Engineer: The target is phosphocarrier protein HPr: MSTRTTTIAAASGLHARPAAMFVQAASKSGLAVTIGRPGETPVDARSILSVMGLGAKFGETVELSAEGDNADEVLDTLVANLQTDPEA

The starting nanobody, numbered sequentially along its chain, is: EVQLVESGGGLVQPGGSLRLSCAASGFTFGDSSMSWVRQAPGKGLEWVATIEDDDGSTDYVDSVKGRFTISRDNAKKSLYLQMNSLRAEDTAVYYCAKVIYGIPPEDYRGQGTLVTVSS

Backbone model:
Amino acid sequence: MSTRTTTIAAASGLHARPAAMFVQAASKSGLAVTIGRPGETPVDARSILSVMGLGAKFGETVELSAEGDNADEVLDTLVANLQTDPEA
Amino acid sequence: EVQLVESGGGLVQPGGSLRLSCAASGFTFGDSSMSWVRQAPGKGLEWVATIEDDDGSTDYVDSVKGRFTISRDNAKKSLYLQMNSLRAEDTAVYYCAKVIYGIPPEDYRGQGTLVTVSS
Repeated sequence: MSTRTTTIAAASGLHARPAAMFVQAASKSGLAVTIGRPGETPVDARSILSVMGLGAKFGETVELSAEGDNADEVLDTLVANLQTDPEA
Repeated sequence: EVQLVESGGGLVQPGGSLRLSCAASGFTFGDSSMSWVRQAPGKGLEWVATIEDDDGSTDYVDSVKGRFTISRDNAKKSLYLQMNSLRAEDTAVYYCAKVIYGIPPEDYRGQGTLVTVSS
């Protein structure tokens, strides 16, 4: 199992388009990726309702986890996604 | 009790139009950002569109931009999705969803309304 922490760069947080783009990337990875606030029960990063319900805000720290042979590469891609503000 | 009831789905030919409605109750509708999500057969939920509570701004997934229009009527506590130029890939169960920040994922969506786009 691999983990990463990062901050949310989207000004509106993980909401609407930023959440959808993140969920799409997680779904295309082929891995069971989870996202959550550190120390909390994570949610399925491939579920748009779960990710939007997480309510992660601009600048908030989140933790990503995945398992698989390319988990580190997948997580690095997803971290890069979260560090980009698609609304800018 | 939060309730969301979707309606307006049906069978339509490619290029056709449908207007979906969502009747909301049990919360302050005007203070909530609202979204449409959809689930194609055998697929996960996909975000379609959002309308914000504060300024009424809208955003759409790229595949529906220019074809779908999200709107709301706060007096009627209703959310709408006007779907034009429908394609086979729009076939899905459509759900309206209330965005609730900081609360664990809940089924804050209705039962859904089926849209079938087929010749």

Analyst: All structures and binding effects here are computed rather than measured, and may be mistaken.

Engineer: Does changing the binder's isoleucine 103 to proline favour binding or disfavour it?

Analyst: It disfavours predicted binding. Ile103, in CDR3, has no lasting contact with HPr, yet the proline variant cannot be placed reliably. Proline may restrict the loop's backbone unhelpfully.

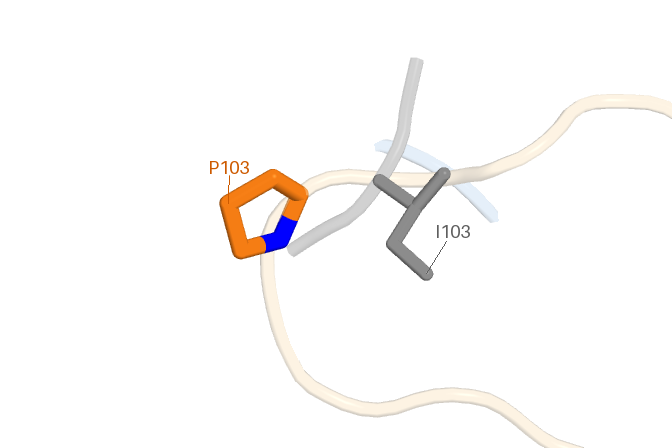
Isoleucine 103 to proline, with the old side chain gray and the new orange; target residues, blue in close-ups, are too distant to appear here. Only one of the repeated predictions is pictured each time, with dashes for its possible hydrogen bonds; some don't hold up in repeat predictions, and the text doesn't count them.

Engineer: Would glutamate 52 to leucine disrupt binding?

Analyst: Yes, severe disruption is predicted. Glu52, in CDR2, hydrogen-bonds to the target's His15. Leucine's side chain cannot, which may explain why no dependable pose emerges.

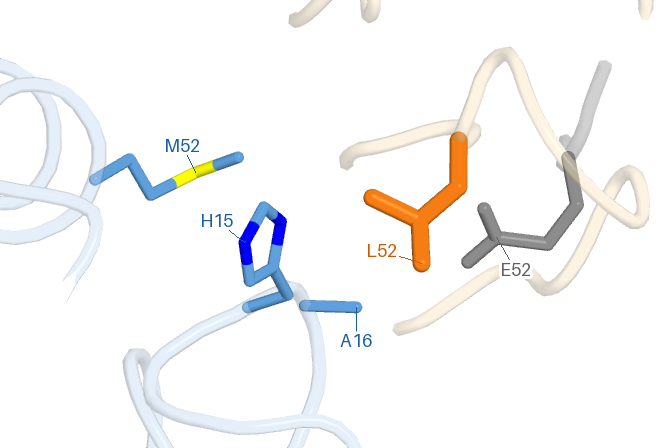
Glutamate 52 to leucine, with target His15, Ala16 and Met52.

Engineer: With alanine 97 to glycine and isoleucine 100 to valine, should we expect improvement?

Analyst: No, expect a decline. These CDR3 residues originally graze the target's Leu49 and Gly53, respectively. Trimming both leaves the pose uncertain, and this design cannot separate their effects.

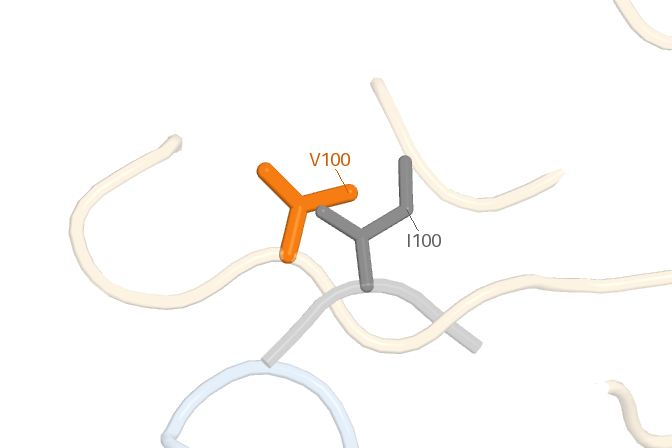
Isoleucine 100 to valine, from the paired substitutions.

Engineer: Would isoleucine 100 to valine alone make a stronger or weaker candidate?

Analyst: Neither; it is predicted to be equivalent, so we keep the starting sequence. Valine still grazes target Gly53, and binder Pro105 now rests against that glycine. The previous decline therefore probably involves Gly97, alone or in combination.

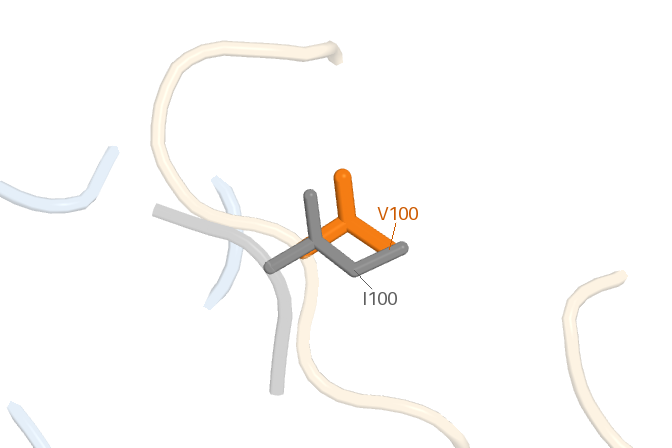
Isoleucine 100 to valine alone.

Engineer: Claim: the tyrosine 101 to alanine variant and the starting design bind about equally. True or false?

Analyst: False; the variant is predicted to bind better and becomes the working design. Tyr101 in CDR3 leans on target Gly55, whereas alanine has no steady partner, and binder Pro105 now meets target Leu49. Removing the ring may let the loop settle more comfortably.

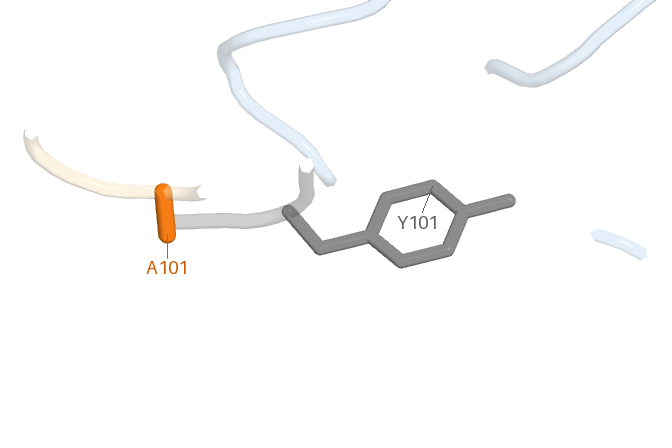
Tyrosine 101 to alanine, with the old binder overlaid on the new pose.

Engineer: How does aspartate 59 to tyrosine with valine 99 to isoleucine compare with the working design?

Analyst: Its predicted affinity falls far short. Asp59 in CDR2 forms a salt bridge with target Arg17, while Val99 in CDR3 lies against target Met52 and Gly53. The variant has no reliable pose. Losing the charge pair is a plausible cause, but either substitution could contribute.

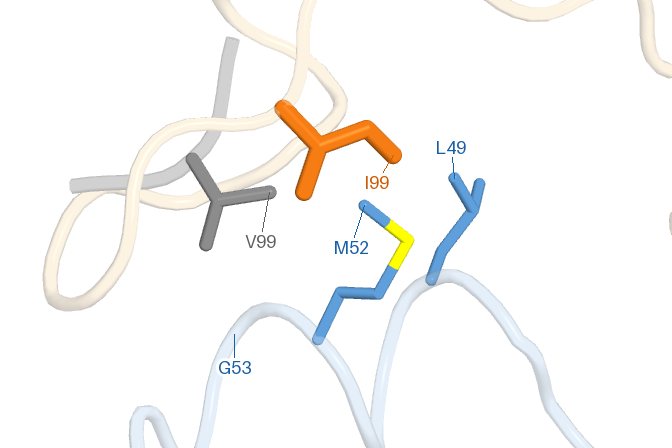
Valine 99 to isoleucine, with target Leu49, Met52 and Gly53.

Engineer: Does aspartate 107 to phenylalanine favour binding or disfavour it?

Analyst: It disfavours it in the prediction. Asp107 in CDR3 has no stable target contact. Phenylalanine reaches the target's Leu49, while binder Pro105 shifts from that leucine to target Gly53. The ring may merely trade one hydrophobic contact for another, though that doesn't fully explain a decline.

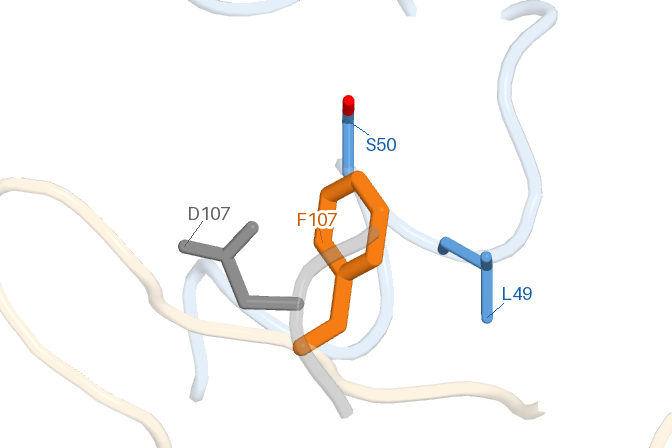
Aspartate 107 to phenylalanine near target Leu49 and Ser50, with the old binder overlaid on the new pose.

Engineer: Would phenylalanine 29 to serine with glutamate 52 to tyrosine disrupt binding?

Analyst: Yes, modelled binding weakens. Binder Tyr52 lies against target His15 without glutamate's hydrogen bond. Position 29 in CDR1 has no steady target contact either way, but losing its ring could unsettle that loop, so both remain suspects.

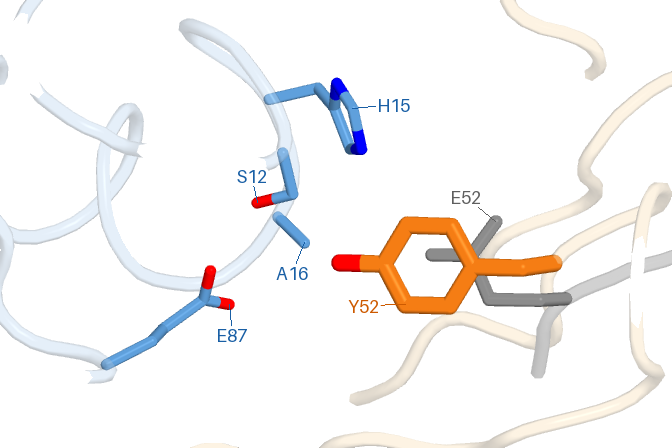
Glutamate 52 to tyrosine, with target Ser12, His15, Ala16 and Glu87.

Engineer: If we introduce isoleucine 103 to arginine with aspartate 107 to phenylalanine, should the binder improve?

Analyst: Yes, improvement is expected, and both join Ala101 in the working design. Unlike isoleucine, Arg103 reaches the target, forming a salt bridge with Glu40 and lying against Arg37 despite their shared charge. Binder Phe107 again meets target Leu49. Since phenylalanine alone fares worse, arginine appears to make the difference, probably through its salt bridge.

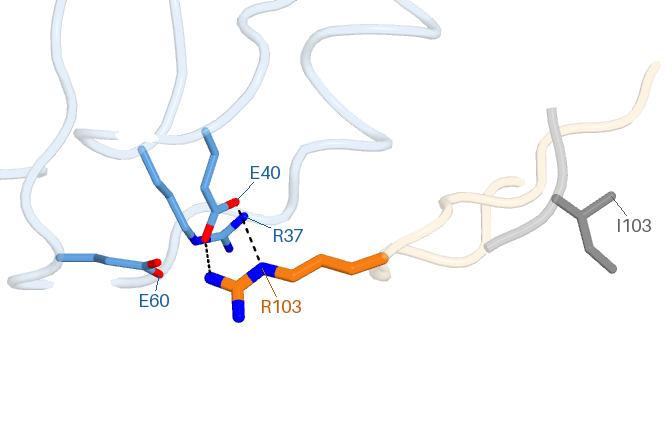
Isoleucine 103 to arginine near target Arg37, Glu40 and Glu60, with the old binder overlaid on the new pose.

Engineer: Would serine 35 to aspartate with proline 105 to glycine be stronger or weaker?

Analyst: Weaker, by prediction. Ser35 in CDR1 grazes target Met52, and aspartate adds only a faint touch on target His15. In CDR3, glycine gives up proline's packing against target Gly53. Binder Pro104 picks up target Leu54, but Arg103 loses its bridge to target Glu40. A looser loop or a poorly accommodated charge could be responsible.

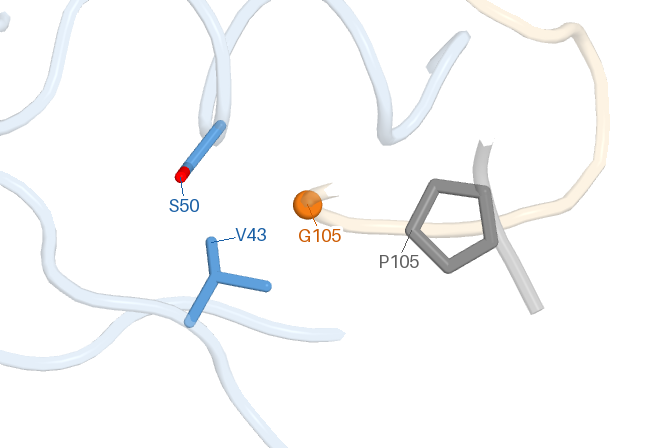
Proline 105 to glycine near target Val43 and Ser50, with the old binder overlaid on the new pose.

Engineer: Claim: arginine 103 to serine leaves binding about equal. True or false?

Analyst: False; predicted binding is worse. Serine hydrogen-bonds to target Glu40 but loses the salt bridge and the packing against target Arg37. Arginine's length and charge seem to offer more than polarity alone.

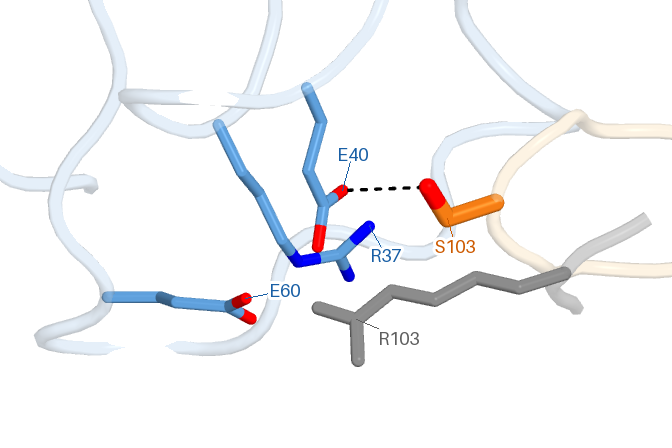
Arginine 103 to serine, with target Arg37, Glu40 and Glu60.

Engineer: How does serine 33 to alanine compare in affinity?

Analyst: It closely matches the working design in the prediction, and is not kept. Neither residue at this CDR1 position steadily contacts HPr, so the hydroxyl looks dispensable.

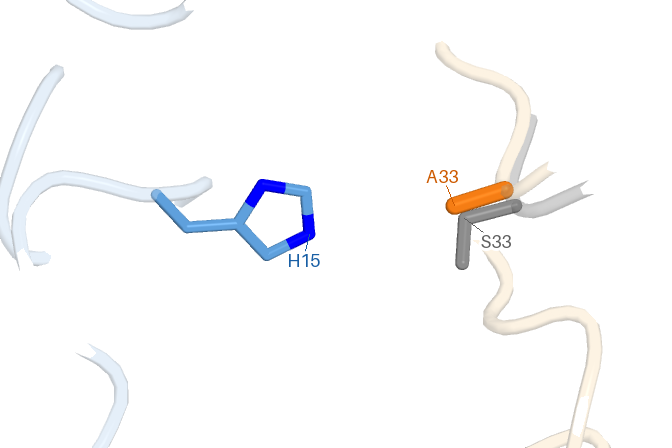
Serine 33 to alanine, with target His15.

Engineer: Does aspartate 59 to arginine favour binding or disfavour it?

Analyst: It disfavours computed binding. Arginine turns an unfavourable approach to target Glu87 into a salt bridge, but forfeits the bridge to target Arg17. Binder Tyr60 also loses its backbone hydrogen bond to Arg17. Holding that residue seems to outweigh both the new bridge and the added packing of binder Ala101 and Phe107 against target Gly53.

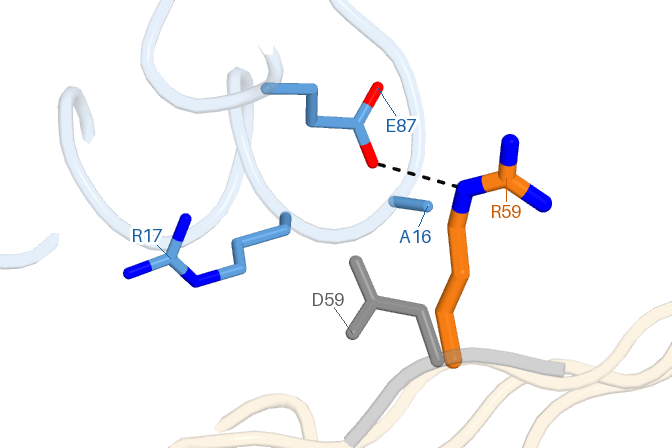
Aspartate 59 to arginine, with target Ala16, Arg17 and Glu87.

Engineer: Would phenylalanine 107 to tryptophan disrupt binding?

Analyst: No, it is predicted to enhance binding, and enters the working design. Tryptophan keeps the contact with target Leu49, while binder Arg103 gains a salt bridge to target Glu60. The broader ring may cover the leucine better or help position CDR3.

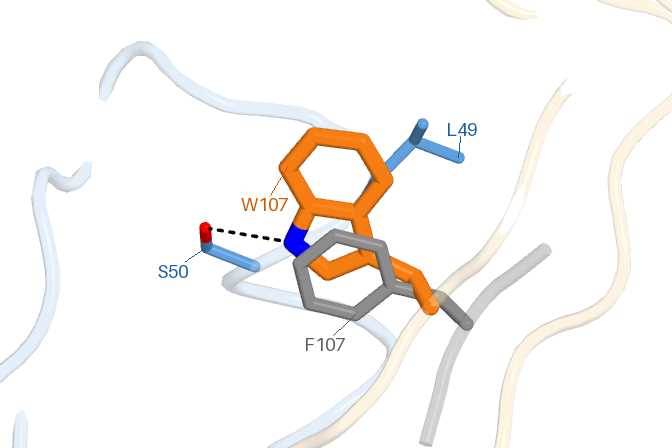
Phenylalanine 107 to tryptophan, with target Leu49 and Ser50.

Engineer: With valine 99 to isoleucine and proline 105 to phenylalanine, should we expect improvement?

Analyst: No, expect a large decline. Binder Ile99 keeps target Met52 and adds Leu49. At 105, phenylalanine keeps target Gly53 but exchanges Val43 for Ser50. These contacts hardly explain the drop; losing proline's backbone constraint or adding bulk might.

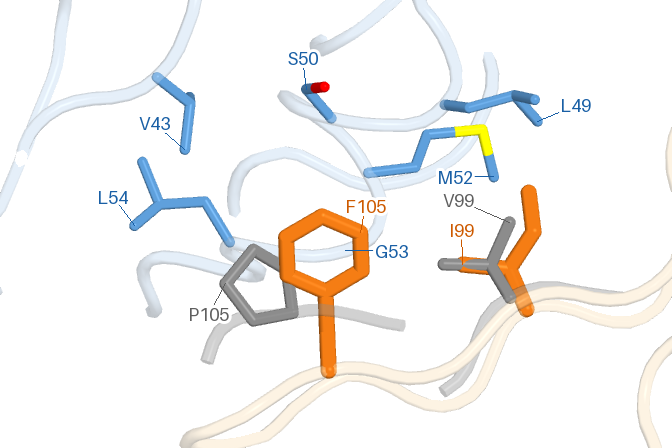
Proline 105 to phenylalanine and valine 99 to isoleucine, with target Val43, Leu49, Ser50, Met52, Gly53 and Leu54.

Engineer: Would valine 99 to phenylalanine make a stronger or weaker candidate?

Analyst: Weaker, the prediction suggests. The ring reaches target Leu49 and Gly53 as well as Met52, but binder Gly102 loses its backbone-to-backbone hydrogen bond with Gly53. The bulk may push the loop out of alignment.

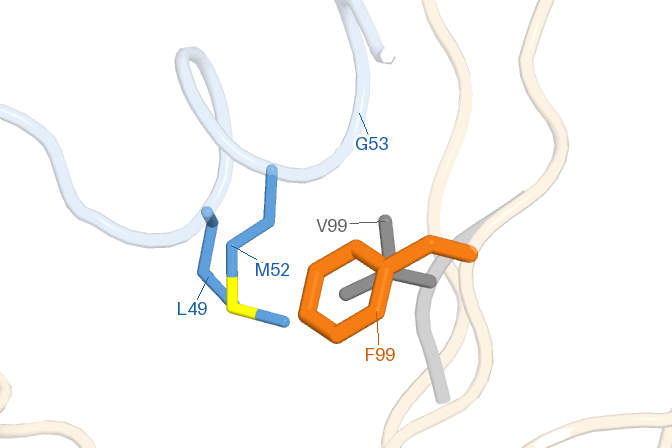
Valine 99 to phenylalanine, with target Leu49, Met52 and Gly53.

Engineer: Claim: valine 99 to isoleucine alone leaves binding about equal. True or false?

Analyst: True, as modelled, so valine stays. Isoleucine retains target Met52 and adds Leu49 without evident benefit. That tolerance points to binder Phe105 and Tyr59 in the earlier pairings with Ile99, less firmly for Tyr59, which comes from an older working design.

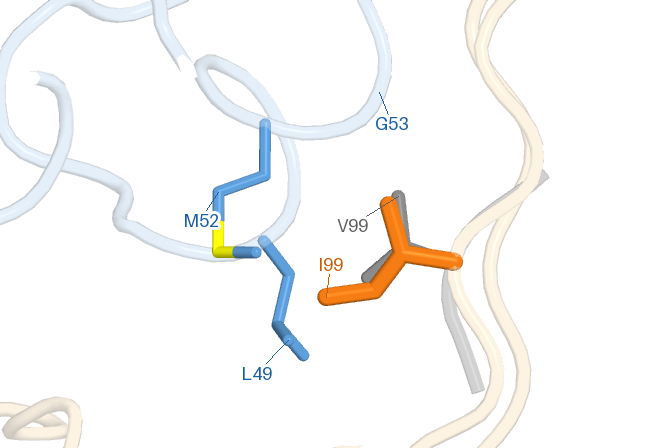
Valine 99 to isoleucine alone, with target Leu49, Met52 and Gly53.

Engineer: How does glutamate 52 to phenylalanine with proline 105 to glycine compare with the working design?

Analyst: It falls far short in predicted affinity. Phenylalanine touches target His15 without the hydrogen bond. Glycine abandons target Val43 and Gly53 and only brushes Ser50, while binder Gly102 loses its backbone bond to Gly53. Both regions seem to suffer, though their shares cannot be separated.

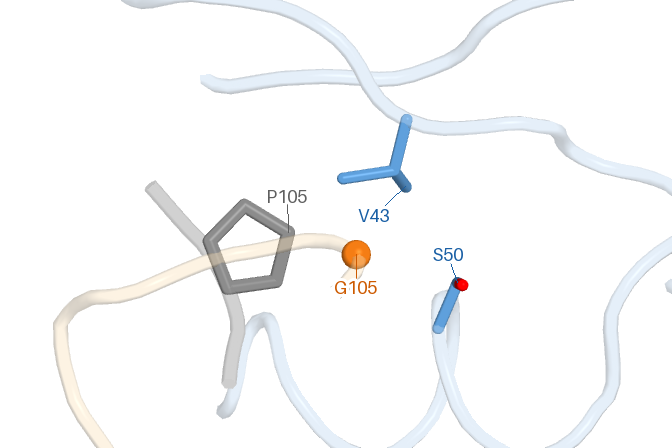
Proline 105 to glycine near target Val43 and Ser50, with the old binder overlaid on the new pose.

Engineer: Which design is best overall?

Analyst: The one combining tyrosine 101 to alanine, isoleucine 103 to arginine and aspartate 107 to tryptophan. It has a confidently modelled interface and is predicted to bind far better than the start: EVQLVESGGGLVQPGGSLRLSCAASGFTFGDSSMSWVRQAPGKGLEWVATIEDDDGSTDYVDSVKGRFTISRDNAKKSLYLQMNSLRAEDTAVYYCAKVIAGRPPEWYRGQGTLVTVSS

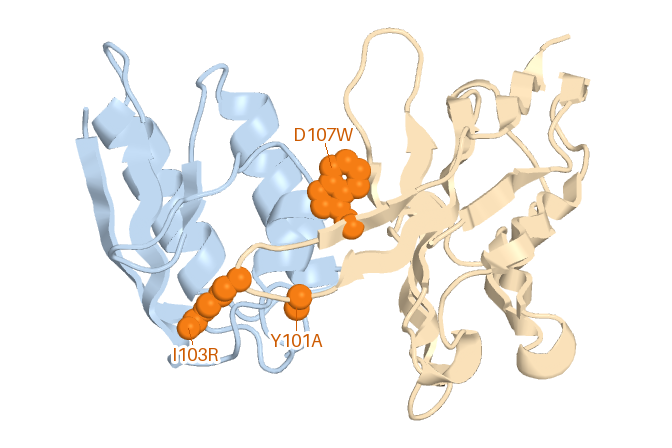
The final complex, with HPr pale blue, the binder pale orange and side chains that differ from the start as orange spheres.

Engineer: What does this target want from a binder?

Analyst: The predictions favour acidic partners for the target's His15 and Arg17: binder Glu52 for the histidine, and Asp59 and Asp62, helped by Tyr60's backbone bond, for the arginine. The binder's unvaried framework supplies hydrophobic packing, with Leu45 against target Leu49 and Trp47 against target Ala16, Arg17, Ala20 and Ile48.

In CDR3, they favour a modest branched side chain at 99 against target Met52, a small residue at 101, and a long positive one at 103 for target Glu40 and Glu60. Proline at 105 suits target Val43 and Gly53, and tryptophan at 107, accompanied by binder Arg103, suits target Leu49.

They argue against hydrophobic or aromatic replacements at binder position 52, losing the acid at 59, a ring at 99 and proline at 103. Designs with glycine at 97 or without Pro105 also fare worse, though those changes appear only in pairs. Added contacts seem a poor trade when they cost the hold on target Arg17 or the backbone bond between binder Gly102 and target Gly53.